# Charge and shape in antibody recognition of a PadR family regulator

How can one antibody complement a surface that is partly charged and partly nonpolar? On the PadR family transcriptional regulator of Halosegnis longus, the site combined strands bearing long, polar side chains, a proline-containing loop, and a helix with hydrophobic patches between charged groups. A binder had to cover the nonpolar surface while compensating any charges it stripped of water.

Target sequence: MTAPADTELTRFQLHLLATVADTPAKGTAIQTQLETQYGSLGHARIYQNLDSLVEAGYVEKRPLDGRTNQYRLTDAGHEILAQEASFLIRYTTLEHPSEATRDDAADS

Starting antibody Fv: VH: QVQLVQSGAELKKPGSSVKVSCKASGYEYTSKYMNWVKQAPGQGLEWIGRIDIGWGDAHYNQDFKDKATLTVDKSTNTAYMELSSLRSEDTAVYYCARQKFLFLDDWGQGTLVTVSS VL: DIQMTQSPSTLSASVGDRVTITCKASENIEVLLSWYQQKPGKAPKLLIYGAKLLATGVPSRFSGSGSGTDFTLTISSLQPDDFATYYCGQLNYRPATFGQGTKVEVK

Folding the sequences together gives this model.
């Protein structure tokens, strides 16, 4: 069992964390990227959850130009993302219908 | 469509330095780590370090922290590795490789650095 | 540092053979293992990530398995294009480390 960090992540926060890992940038770029999966998202929802990830120690932010921030994963953020990804990969079964048919043609 | 094109082969004398470039095309510059890998003649792969392309922070294998310096130029989408105080043991092919999550999914063609008296 | 030990170091095989290469990590790396293929004079190419997931464009005769410390790369029916050196690697723990390589050569 993977030990959780101090705070359990919601699925949205996990997806946001993964988005930051892929697009370490200012919040508007991260929002645009996440919206490709979620459709329109509220500005407050994105920034409240980014701030939660910063407080949890999974994301860091720094000023970009006095009005905007850049975001990226901390080492802890990479670790929790790696743990979550490993869990999903470990229990994923990859079977293709053509392989099953080819494997036992006599049974079919 | 990611392509990583490295600078050409270098012939260097002991004690000099070399700067290898790795230019990326076909993907967003700021979203990935760039890794550097050494392969000495007839040998396997040895990780040198990685640099966060967007933030410029580098992380090094302890064995290379006094040998290699990693930098990026975001305006040209180019990563650099400088090797200092070259010795014959530094003769190798050096690869840049883009990191996706925890895997190296695209590799440059390699740069041969030869150090000889 | 996590040591990655491959076996065998060299393997002689014929077209059509089933080829099995193993990689052992000195510590638990879960499923965070990749396999790379390298042909002479060429850069390595990602074959498998997450121990068992095929990279884009990799033929289905390649498969990977394992978790924890013991991992296997299998080529179900060796083709002429598969004579190459294969490396396992992990990047989750610093420093990133690779196995010493397994050369698959013509029998």
């Amino acid at each position: 069992m993977t030990a959780p960090a101090d705070t359990e992540l919601t699925r949205f926060q996990l997806h946001l964390l993964a988005t930051v890992a892929d697009t370490p940038a200012k919040g508007t770029a991260i929002q645009t990227q996440l919206e490709t999966q979620y459709g329109s998202l509220g500005h407050a929802r994105i920034y409240q959850n980014l701030d939660s990830l910063v407080e949890a120690g999974y994301v860091e932010k720094r000023p970009l130009d006095g009005r905007t921030n850049q975001y990226r994963l901390t080492d802890a953020g990479h670790e929790i993302l790696a743990q979550e990804a490993s869990f999903l990969i470990r229990y994923t079964t990859l079977e293709h219908p053509s392989e099953a048919t080819r494997d036992d043609a006599a049974d079919s | 469509q990611v392509q990583l094109v490295q600078s050409g082969a270098e012939l260097k004398k002991p004690g000099s330095s070399v700067k290898v470039s790795c230019k990326a095309s076909g993907y967003e510059y700021t979203s990935k780590y760039m890794n550097w890998v050494k392969q000495a003649p007839g040998q396997g792969l040895e990780w040198i370090g990685r640099i966060d392309i967007g933030w410029g922070d580098a992380h090094y294998n302890q064995d290379f922290k006094d040998k290699a310096t990693l930098t990026v130029d975001k305006s040209t989408n180019t990563a650099y590795m400088e090797l200092s105080s070259l010795r014959s043991e530094d003769t190798a092919v050096y690869y840049c490789a883009r990191q996706k999550f925890l895997f190296l999914d695209d590799w440059g063609q390699g740069t041969l650095v030869t150090v000889s008296s | 540092d996590i040591q990655m030990t491959q076996s065998p170091s060299t393997l002689s095989a014929s077209v059509g053979d089933r080829v099995t290469i193993t990689c052992k990590a000195s510590e638990n790396i879960e499923v965070l293992l990749s396999w790379y293929q390298q042909k002479p004079g060429k850069a390595p190419k990602l074959l498998i990530y997450g121990a068992k997931l095929l990279a884009t464009g990799v033929p289905s005769r390649f498969s990977g398995s394992g978790s924890g410390t013991d991992f296997t790369l299998t080529i179900s029916s060796l083709q002429p294009d598969d004579f190459a050196t294969y490396y396992c690697g992990q990047l989750n723990y610093r420093p990133a480390t690779f196995g010493q390589g397994t050369k698959v050569e013509v029998k």

Residues are numbered sequentially along each chain, without a standard antibody scheme. All structures and binding effects described here were computed, and none was measured. Each round altered the current lead, the best design up to that point.

## Heavy-chain I53P + W55F + D105E

Heavy-chain I53P + W55F + D105E was predicted to reduce affinity relative to the starting design. Heavy-chain W55, in CDR-H2, had lain across the target's strands, against E60, K61, R62, Q70, Y71 and R72, while the other two positions made no lasting contact. The variant could not be placed reliably. Phenylalanine offers less surface than tryptophan and no hydrogen-bond donor, a plausible but unisolated cause.

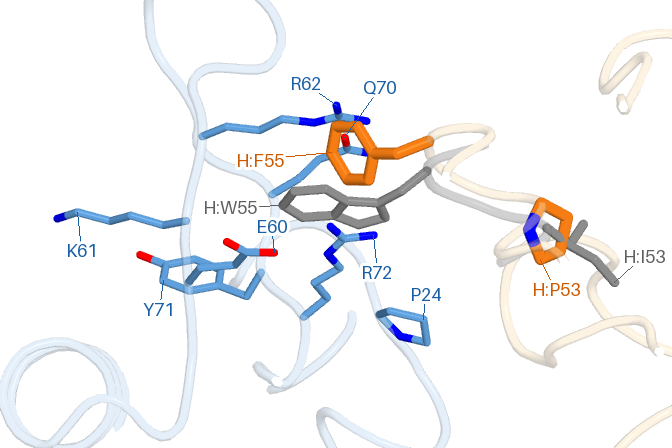
Heavy-chain W55F and I53P overlaid on the earlier pose near target E60, R62, Q70 and R72, with old side chains gray, new ones orange and target residues blue. In every panel, a dashed line is a polar contact in that particular model; the text counts only contacts that most of the models share.

## Heavy-chain D52E + light-chain V31I

For heavy-chain D52E + light-chain V31I, the computed consequence was much poorer binding. The aspartate had formed a salt bridge with target R72, and the valine, in CDR-L1, had nestled against helical S86, I89 and R90. Each change added just one carbon, yet no dependable complex emerged. Either site may have lacked room for a longer side chain.

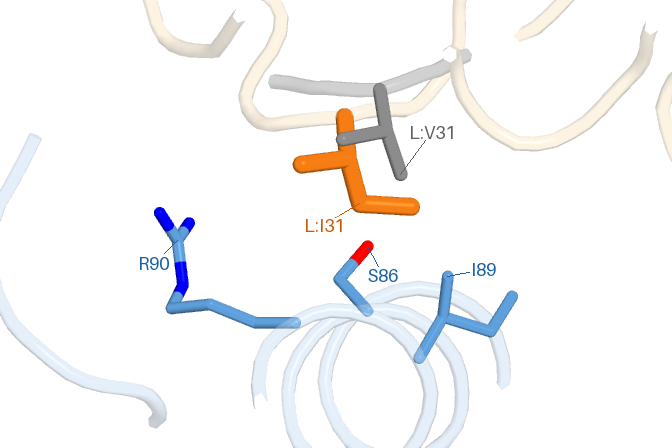
Light-chain V31I beside target S86, I89 and R90.

## Heavy-chain Y33I + G54K + W55M

Introducing heavy-chain Y33I + G54K + W55M gave far looser predicted binding. Heavy-chain Y33 and G54 had only grazed target H78 and R62, respectively, and the variant's position was uncertain. Flexible methionine may have been a poor substitute for the flat indole, and the lysine may have been repelled by the target's arginines.

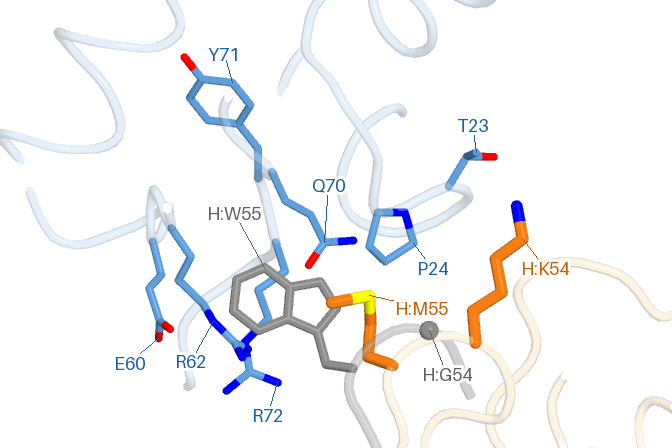
Heavy-chain W55M and G54K with target E60, R62, Q70 and R72.

## Heavy-chain D52N + light-chain K52S + L53E

The affinity of the heavy-chain D52N + light-chain K52S + L53E variant was estimated to be far below the current lead's. In CDR-L2, K52 had hydrogen-bonded to the backbone of target I89 and T92, and L53 had rested on target I89 and L94. With no credible pose, explanations were tentative: serine has little reach, and glutamate is costly to bury against hydrocarbon. The asparagine also removed the charge that had paired with target R72.

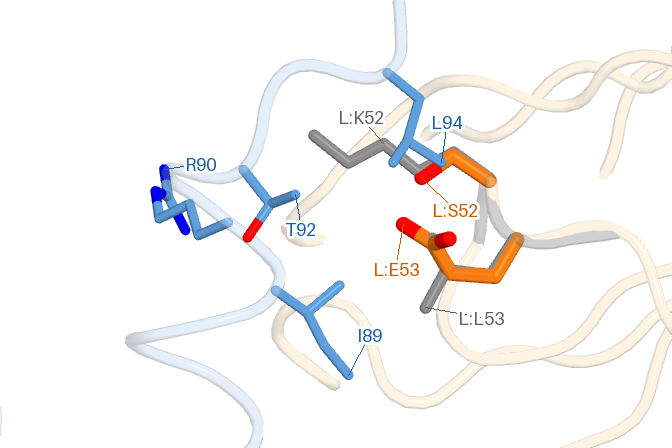
Light-chain K52S and L53E overlaid on the earlier pose near target I89, T92 and L94.

## Heavy-chain S31Y + light-chain E30D

Heavy-chain S31Y + light-chain E30D was predicted to enhance affinity, and the variant became the current lead. The light-chain glutamate had hydrogen-bonded to target S86. The shorter aspartate gave up that bond but stayed against the serine and formed a salt bridge with target R90. In CDR-H1, the serine had brushed target D22 and P24, and the tyrosine brushed only P24. The new ion pair offered the clearer explanation, although the changes were not separated.

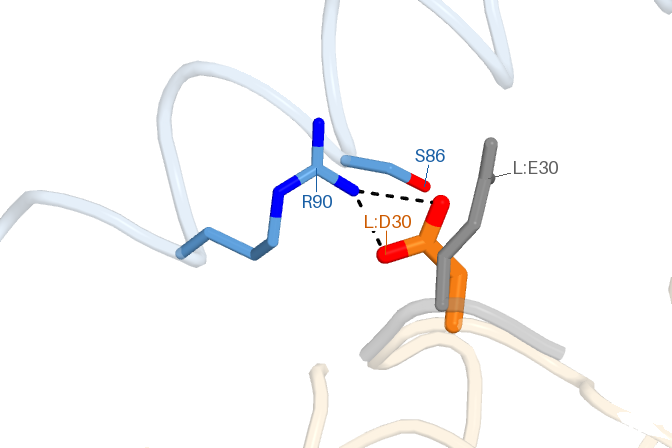
Light-chain E30D with target S86 and R90.

## Heavy-chain G54D + W55E

With heavy-chain G54D + W55E, modelled binding worsened sharply. The glycine's backbone had hydrogen-bonded to target R62, and the tryptophan had covered target E60, R62, Q70 and R72. The variant found no convincing placement. Acids might seem natural partners for these arginines, but they probably could not replace the ring's broad contact, and target E60 could have repelled them.

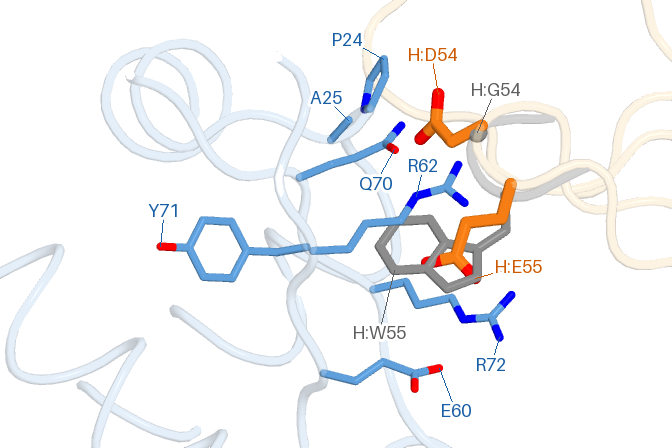
Heavy-chain W55E and G54D overlaid on the earlier pose near target E60, R62, Q70 and R72.

## Heavy-chain D52L + light-chain Y93H

Introducing heavy-chain D52L + light-chain Y93H tightened predicted binding, and both changes were kept. Leucine exchanged the salt bridge to target R72 for packing against that residue and target P24. Heavy-chain W55 gained hydrogen bonds to target Q70 and the P24 backbone, and heavy-chain Y31 settled against target A25. Light-chain position 93 made no persistent contact in either form.

The salt bridge was thus dispensable in the model. A nonpolar side chain may have seated the loop better than the acids or amide tried here.

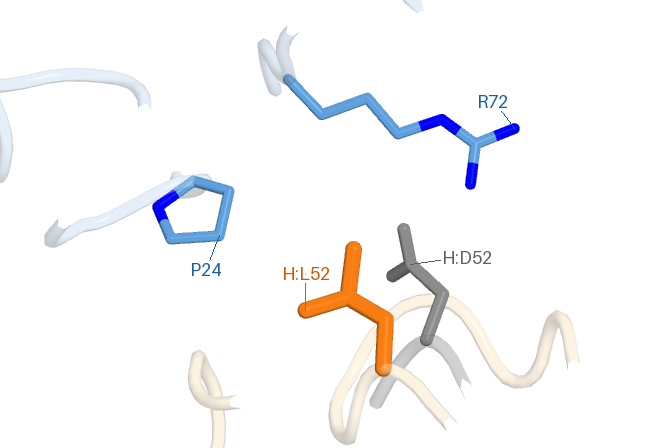
Heavy-chain D52L with target P24 and R72.

## Heavy-chain G54A + D105A

The heavy-chain G54A + D105A variant was estimated to have lower affinity than the current lead. Like the glycine, A54 only skimmed target R62 and Q70, and heavy-chain position 105 stayed out of contact. However, heavy-chain W55 lost its hydrogen bond to target Q70. Glycine permits backbone angles that other residues resist, so even a methyl group may have disturbed the adjacent ring.

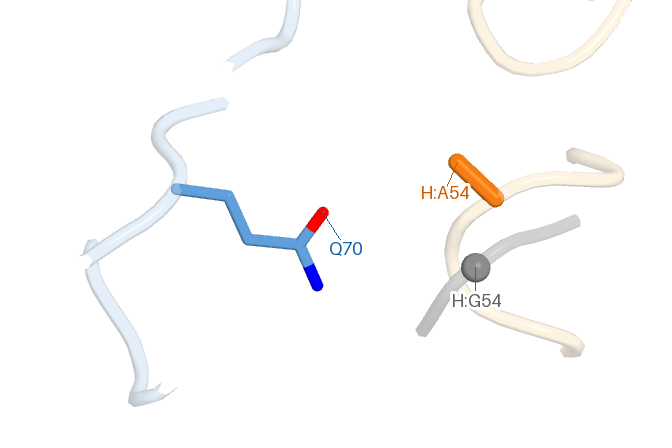
Heavy-chain G54A near target Q70.

## Heavy-chain I53P + A58T + F103V

Heavy-chain I53P + A58T + F103V was predicted to raise affinity, making this the current lead. None of these positions touched the target consistently, before or after, and heavy-chain L52 ceased to pack against target R72. The contacts did not explain the gain, though loop shape may have mattered. The proline's success in this company argued against blaming it alone for the first round.

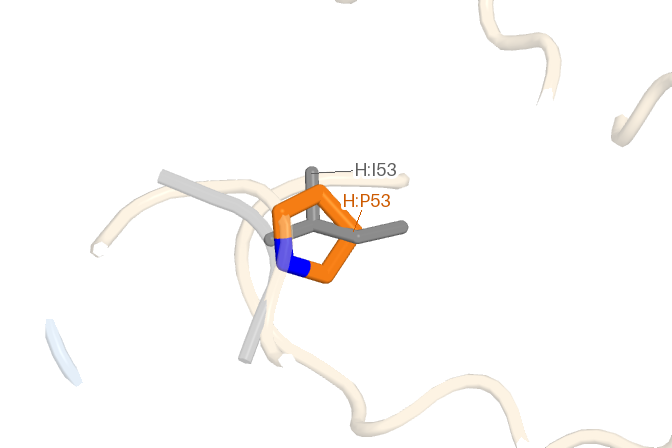
Heavy-chain I53P, with no target residue close enough to be drawn.

## Heavy-chain Y31Q + D57E

The computed effect of heavy-chain Y31Q + D57E was weaker binding. The tyrosine had by now spanned target T23, P24 and A25, whereas glutamine missed A25. The glutamate retained the aspartate's salt bridge with target R72 but not its packing there, and heavy-chain W55 lost its bond to the target P24 backbone. Preserving polarity and charge apparently did not preserve fit.

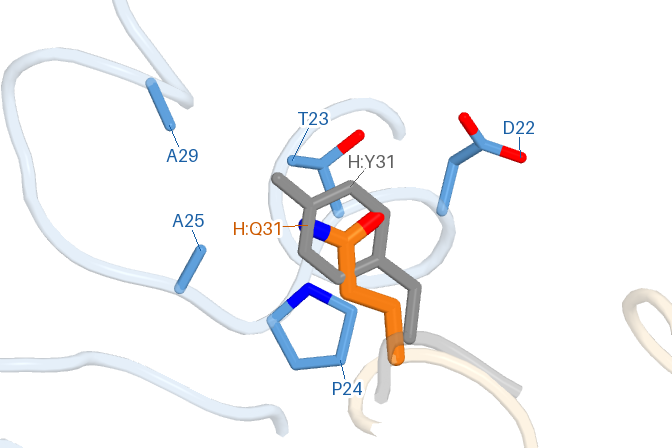
Heavy-chain Y31Q beside target T23, P24 and A25.

## Heavy-chain Y33W + light-chain L32F + N92Y

Introducing heavy-chain Y33W + light-chain L32F + N92Y left predicted binding about steady, and the current lead stood. Both light-chain residues had only grazed the target helix. Now F32 lay against target A82, A85 and S86, and Y92 hydrogen-bonded to target E79. Light-chain D30 traded packing for a hydrogen bond at target S86, light-chain S67 bonded to target R90, and heavy-chain W33 just reached target R72. The added contacts brought no evident advantage.

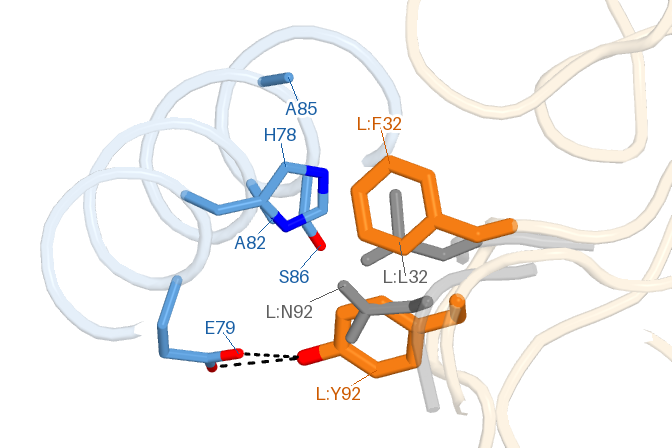
Light-chain L32F and N92Y with target E79, A82, A85 and S86.

## Heavy-chain G54S + light-chain L53T

The affinity of heavy-chain G54S + light-chain L53T was estimated to be lower than the current lead's. The smaller, more polar threonine lost the leucine's hydrophobic contact with target I89 and L94. The serine made a backbone hydrogen bond to target R62, but heavy-chain W55 lost its bond to target Q70, as it had beside alanine. Either loss could have contributed.

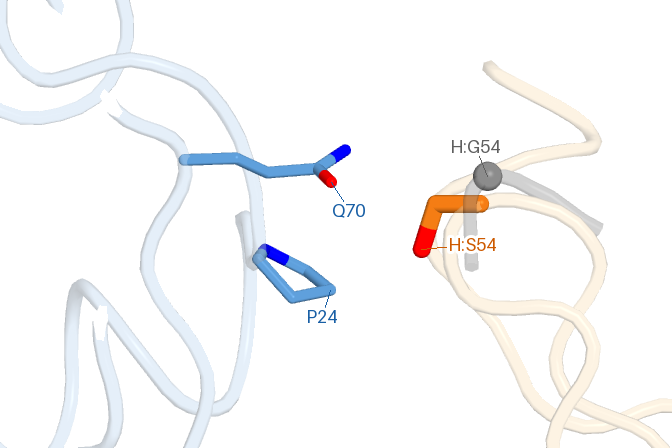
Heavy-chain G54S near target P24 and Q70.

## Heavy-chain Y29F + Y33W

Heavy-chain Y29F + Y33W was predicted to enhance affinity and was carried forward. Neither CDR-H1 tyrosine had made steady contact. F29 still made none, and W33 only brushed target R72, but heavy-chain D57 gained a salt bridge with target R62. The benefit was probably indirect, perhaps through repacking of the loops, and could not be assigned to either change.

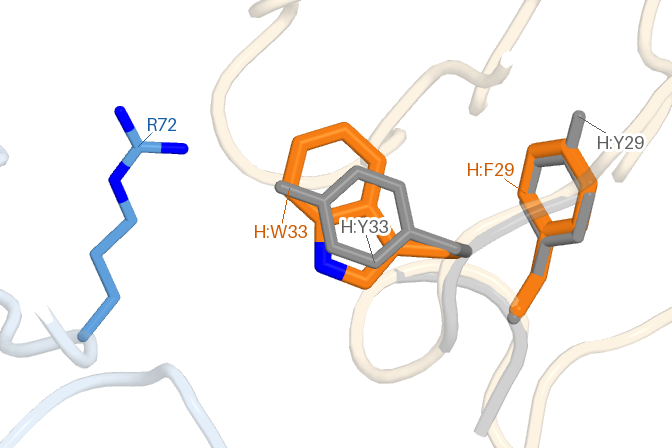
Heavy-chain Y33W and Y29F near target R72.

## Heavy-chain F101Y + light-chain D30Y + R94Y

For heavy-chain F101Y + light-chain D30Y + R94Y, modelled binding deteriorated greatly. The light-chain changes removed the salt bridges to target R90 and D75, respectively. Y30 instead lay along target E79, A82, Q83 and S86, hydrogen-bonding to E79, while Y94 found no steady partner. In CDR-H3, Y101 kept target L81 but exchanged A85 for A21.

The pose shifted: heavy-chain Y31 left target P24 and met A29, and heavy-chain W55 lost its bond to the P24 backbone. New aromatic contacts apparently could not compensate for the lost ion pairs and altered seating.

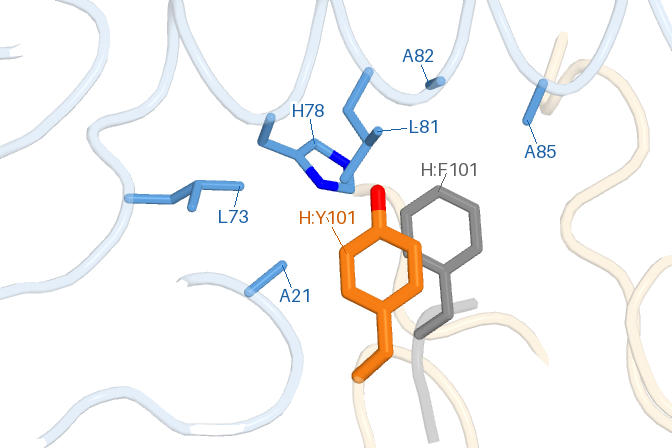
Heavy-chain F101Y among target A21, L81 and A85.

## Light-chain L32F + N92Y

Introducing light-chain L32F + N92Y without other changes gave essentially steady predicted binding, and the pair was not adopted. F32 extended the leucine's contact with target A82 to A85 and S86, while Y92 replaced a hydrogen bond to target H78 with one to E79. The pose moved, and light-chain D30 and S67 again bonded to target S86 and R90, respectively. The helix seemed to accept either arrangement.

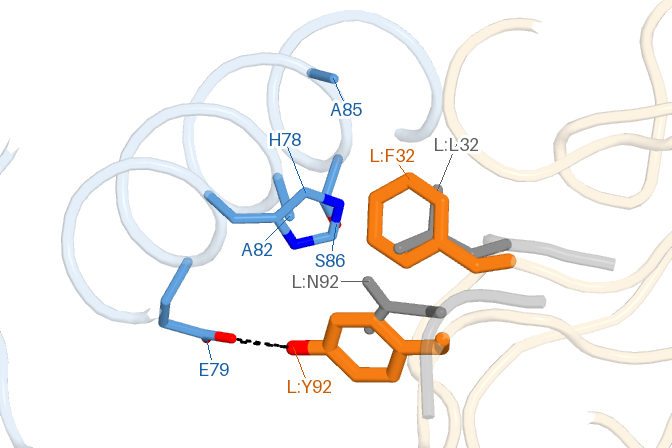
Light-chain L32F and N92Y beside target H78, E79, A82 and S86.

## Heavy-chain L52K + light-chain G50P + L53F

The heavy-chain L52K + light-chain G50P + L53F variant was estimated to bind far more weakly than the current lead. Light-chain F53 still covered target I89 and L94, and P50 pressed closer to I89 than the glycine had. The lysine, however, only skimmed target A21 and P24, losing the leucine's packing.

Although the heavy-chain G54 backbone bonded to target R62, heavy-chain W55 lost its E60 contact and Q70 bond, and heavy-chain D57 lost its R62 salt bridge. A positive charge near the target's arginines may have unsettled CDR-H2.

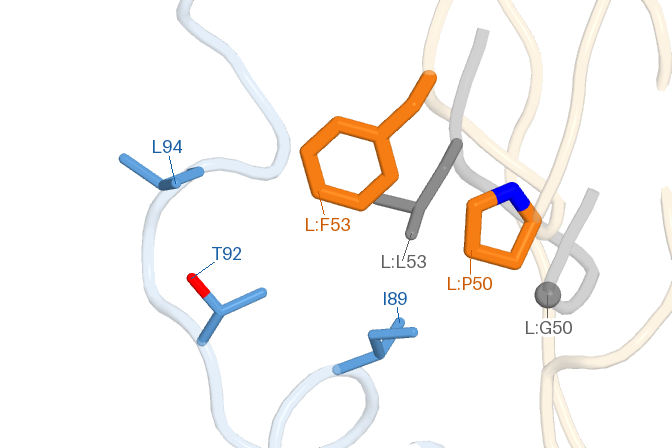
Light-chain L53F and G50P with target I89, T92 and L94.

## Heavy-chain Y31K + light-chain G50L

Heavy-chain Y31K + light-chain G50L was predicted to reduce affinity greatly. The tyrosine had covered target T23, P24 and A25, and the glycine had sat at the edge of target I89. No trustworthy pose remained. Lysine lacks a flat face for the proline loop, and leucine may have crowded the helix.

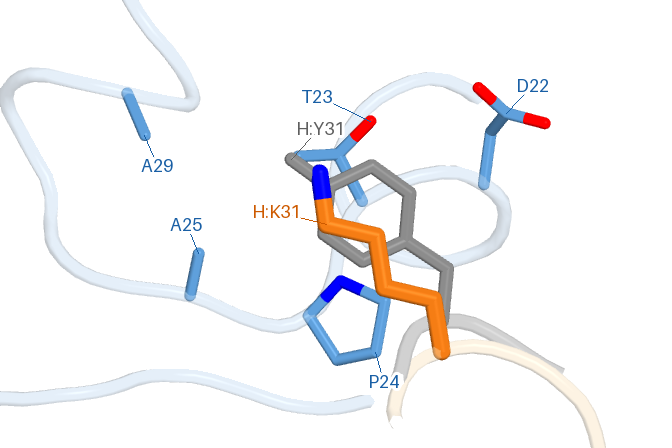
Heavy-chain Y31K near target D22, T23, P24 and A25.

## The resulting design

The best design combined heavy-chain Y29F + S31Y + Y33W + D52L + I53P + A58T + F103V with light-chain E30D + Y93H. Its predicted binding was far better than that of the start, and its interface was modelled with confidence.

Final sequence: VH: QVQLVQSGAELKKPGSSVKVSCKASGYEFTYKWMNWVKQAPGQGLEWIGRILPGWGDTHYNQDFKDKATLTVDKSTNTAYMELSSLRSEDTAVYYCARQKFLVLDDWGQGTLVTVSS VL: DIQMTQSPSTLSASVGDRVTITCKASENIDVLLSWYQQKPGKAPKLLIYGAKLLATGVPSRFSGSGSGTDFTLTISSLQPDDFATYYCGQLNHRPATFGQGTKVEVK

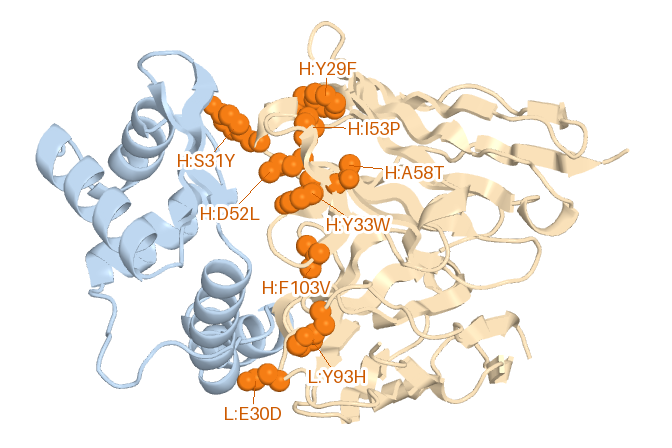
The final complex, with the target pale blue, the binder pale orange and side chains that differ from the start as orange spheres.

## What the target asks of a binder

At the target's loop and strands, the predictions favored broad rings: heavy-chain Y31 over T23 to A25, and heavy-chain W55 across E60, R62 and Q70 to R72, with hydrogen bonds to Q70 and the P24 backbone. Beside the tryptophan, they favored glycine at heavy-chain 54 and nonpolar leucine at heavy-chain 52.

Along the helix and the loop beyond it, the favored design supplied hydrophobic side chains: heavy-chain F101 for target L81 and A85, heavy-chain L102 for H78, light-chain V31 for I89, and light-chain L53 for I89 and L94. Light-chain K52 reached the target backbone. Complementary charges completed the interface, with heavy-chain K32 facing target D22, heavy-chain D57 facing R62 and R72, light-chain D30 facing R90, and light-chain R94 facing D75.

Because changes came in groups, the cautions remained inferences. The predictions disfavored variants that replaced heavy-chain W55 or G54, put lysine at heavy-chain 31 or 52, made light-chain 53 polar, enlarged light-chain G50, or traded the light chain's salt bridges for tyrosines. Larger aromatics at light-chain 32 and 92 were tolerated, with no clear predicted benefit.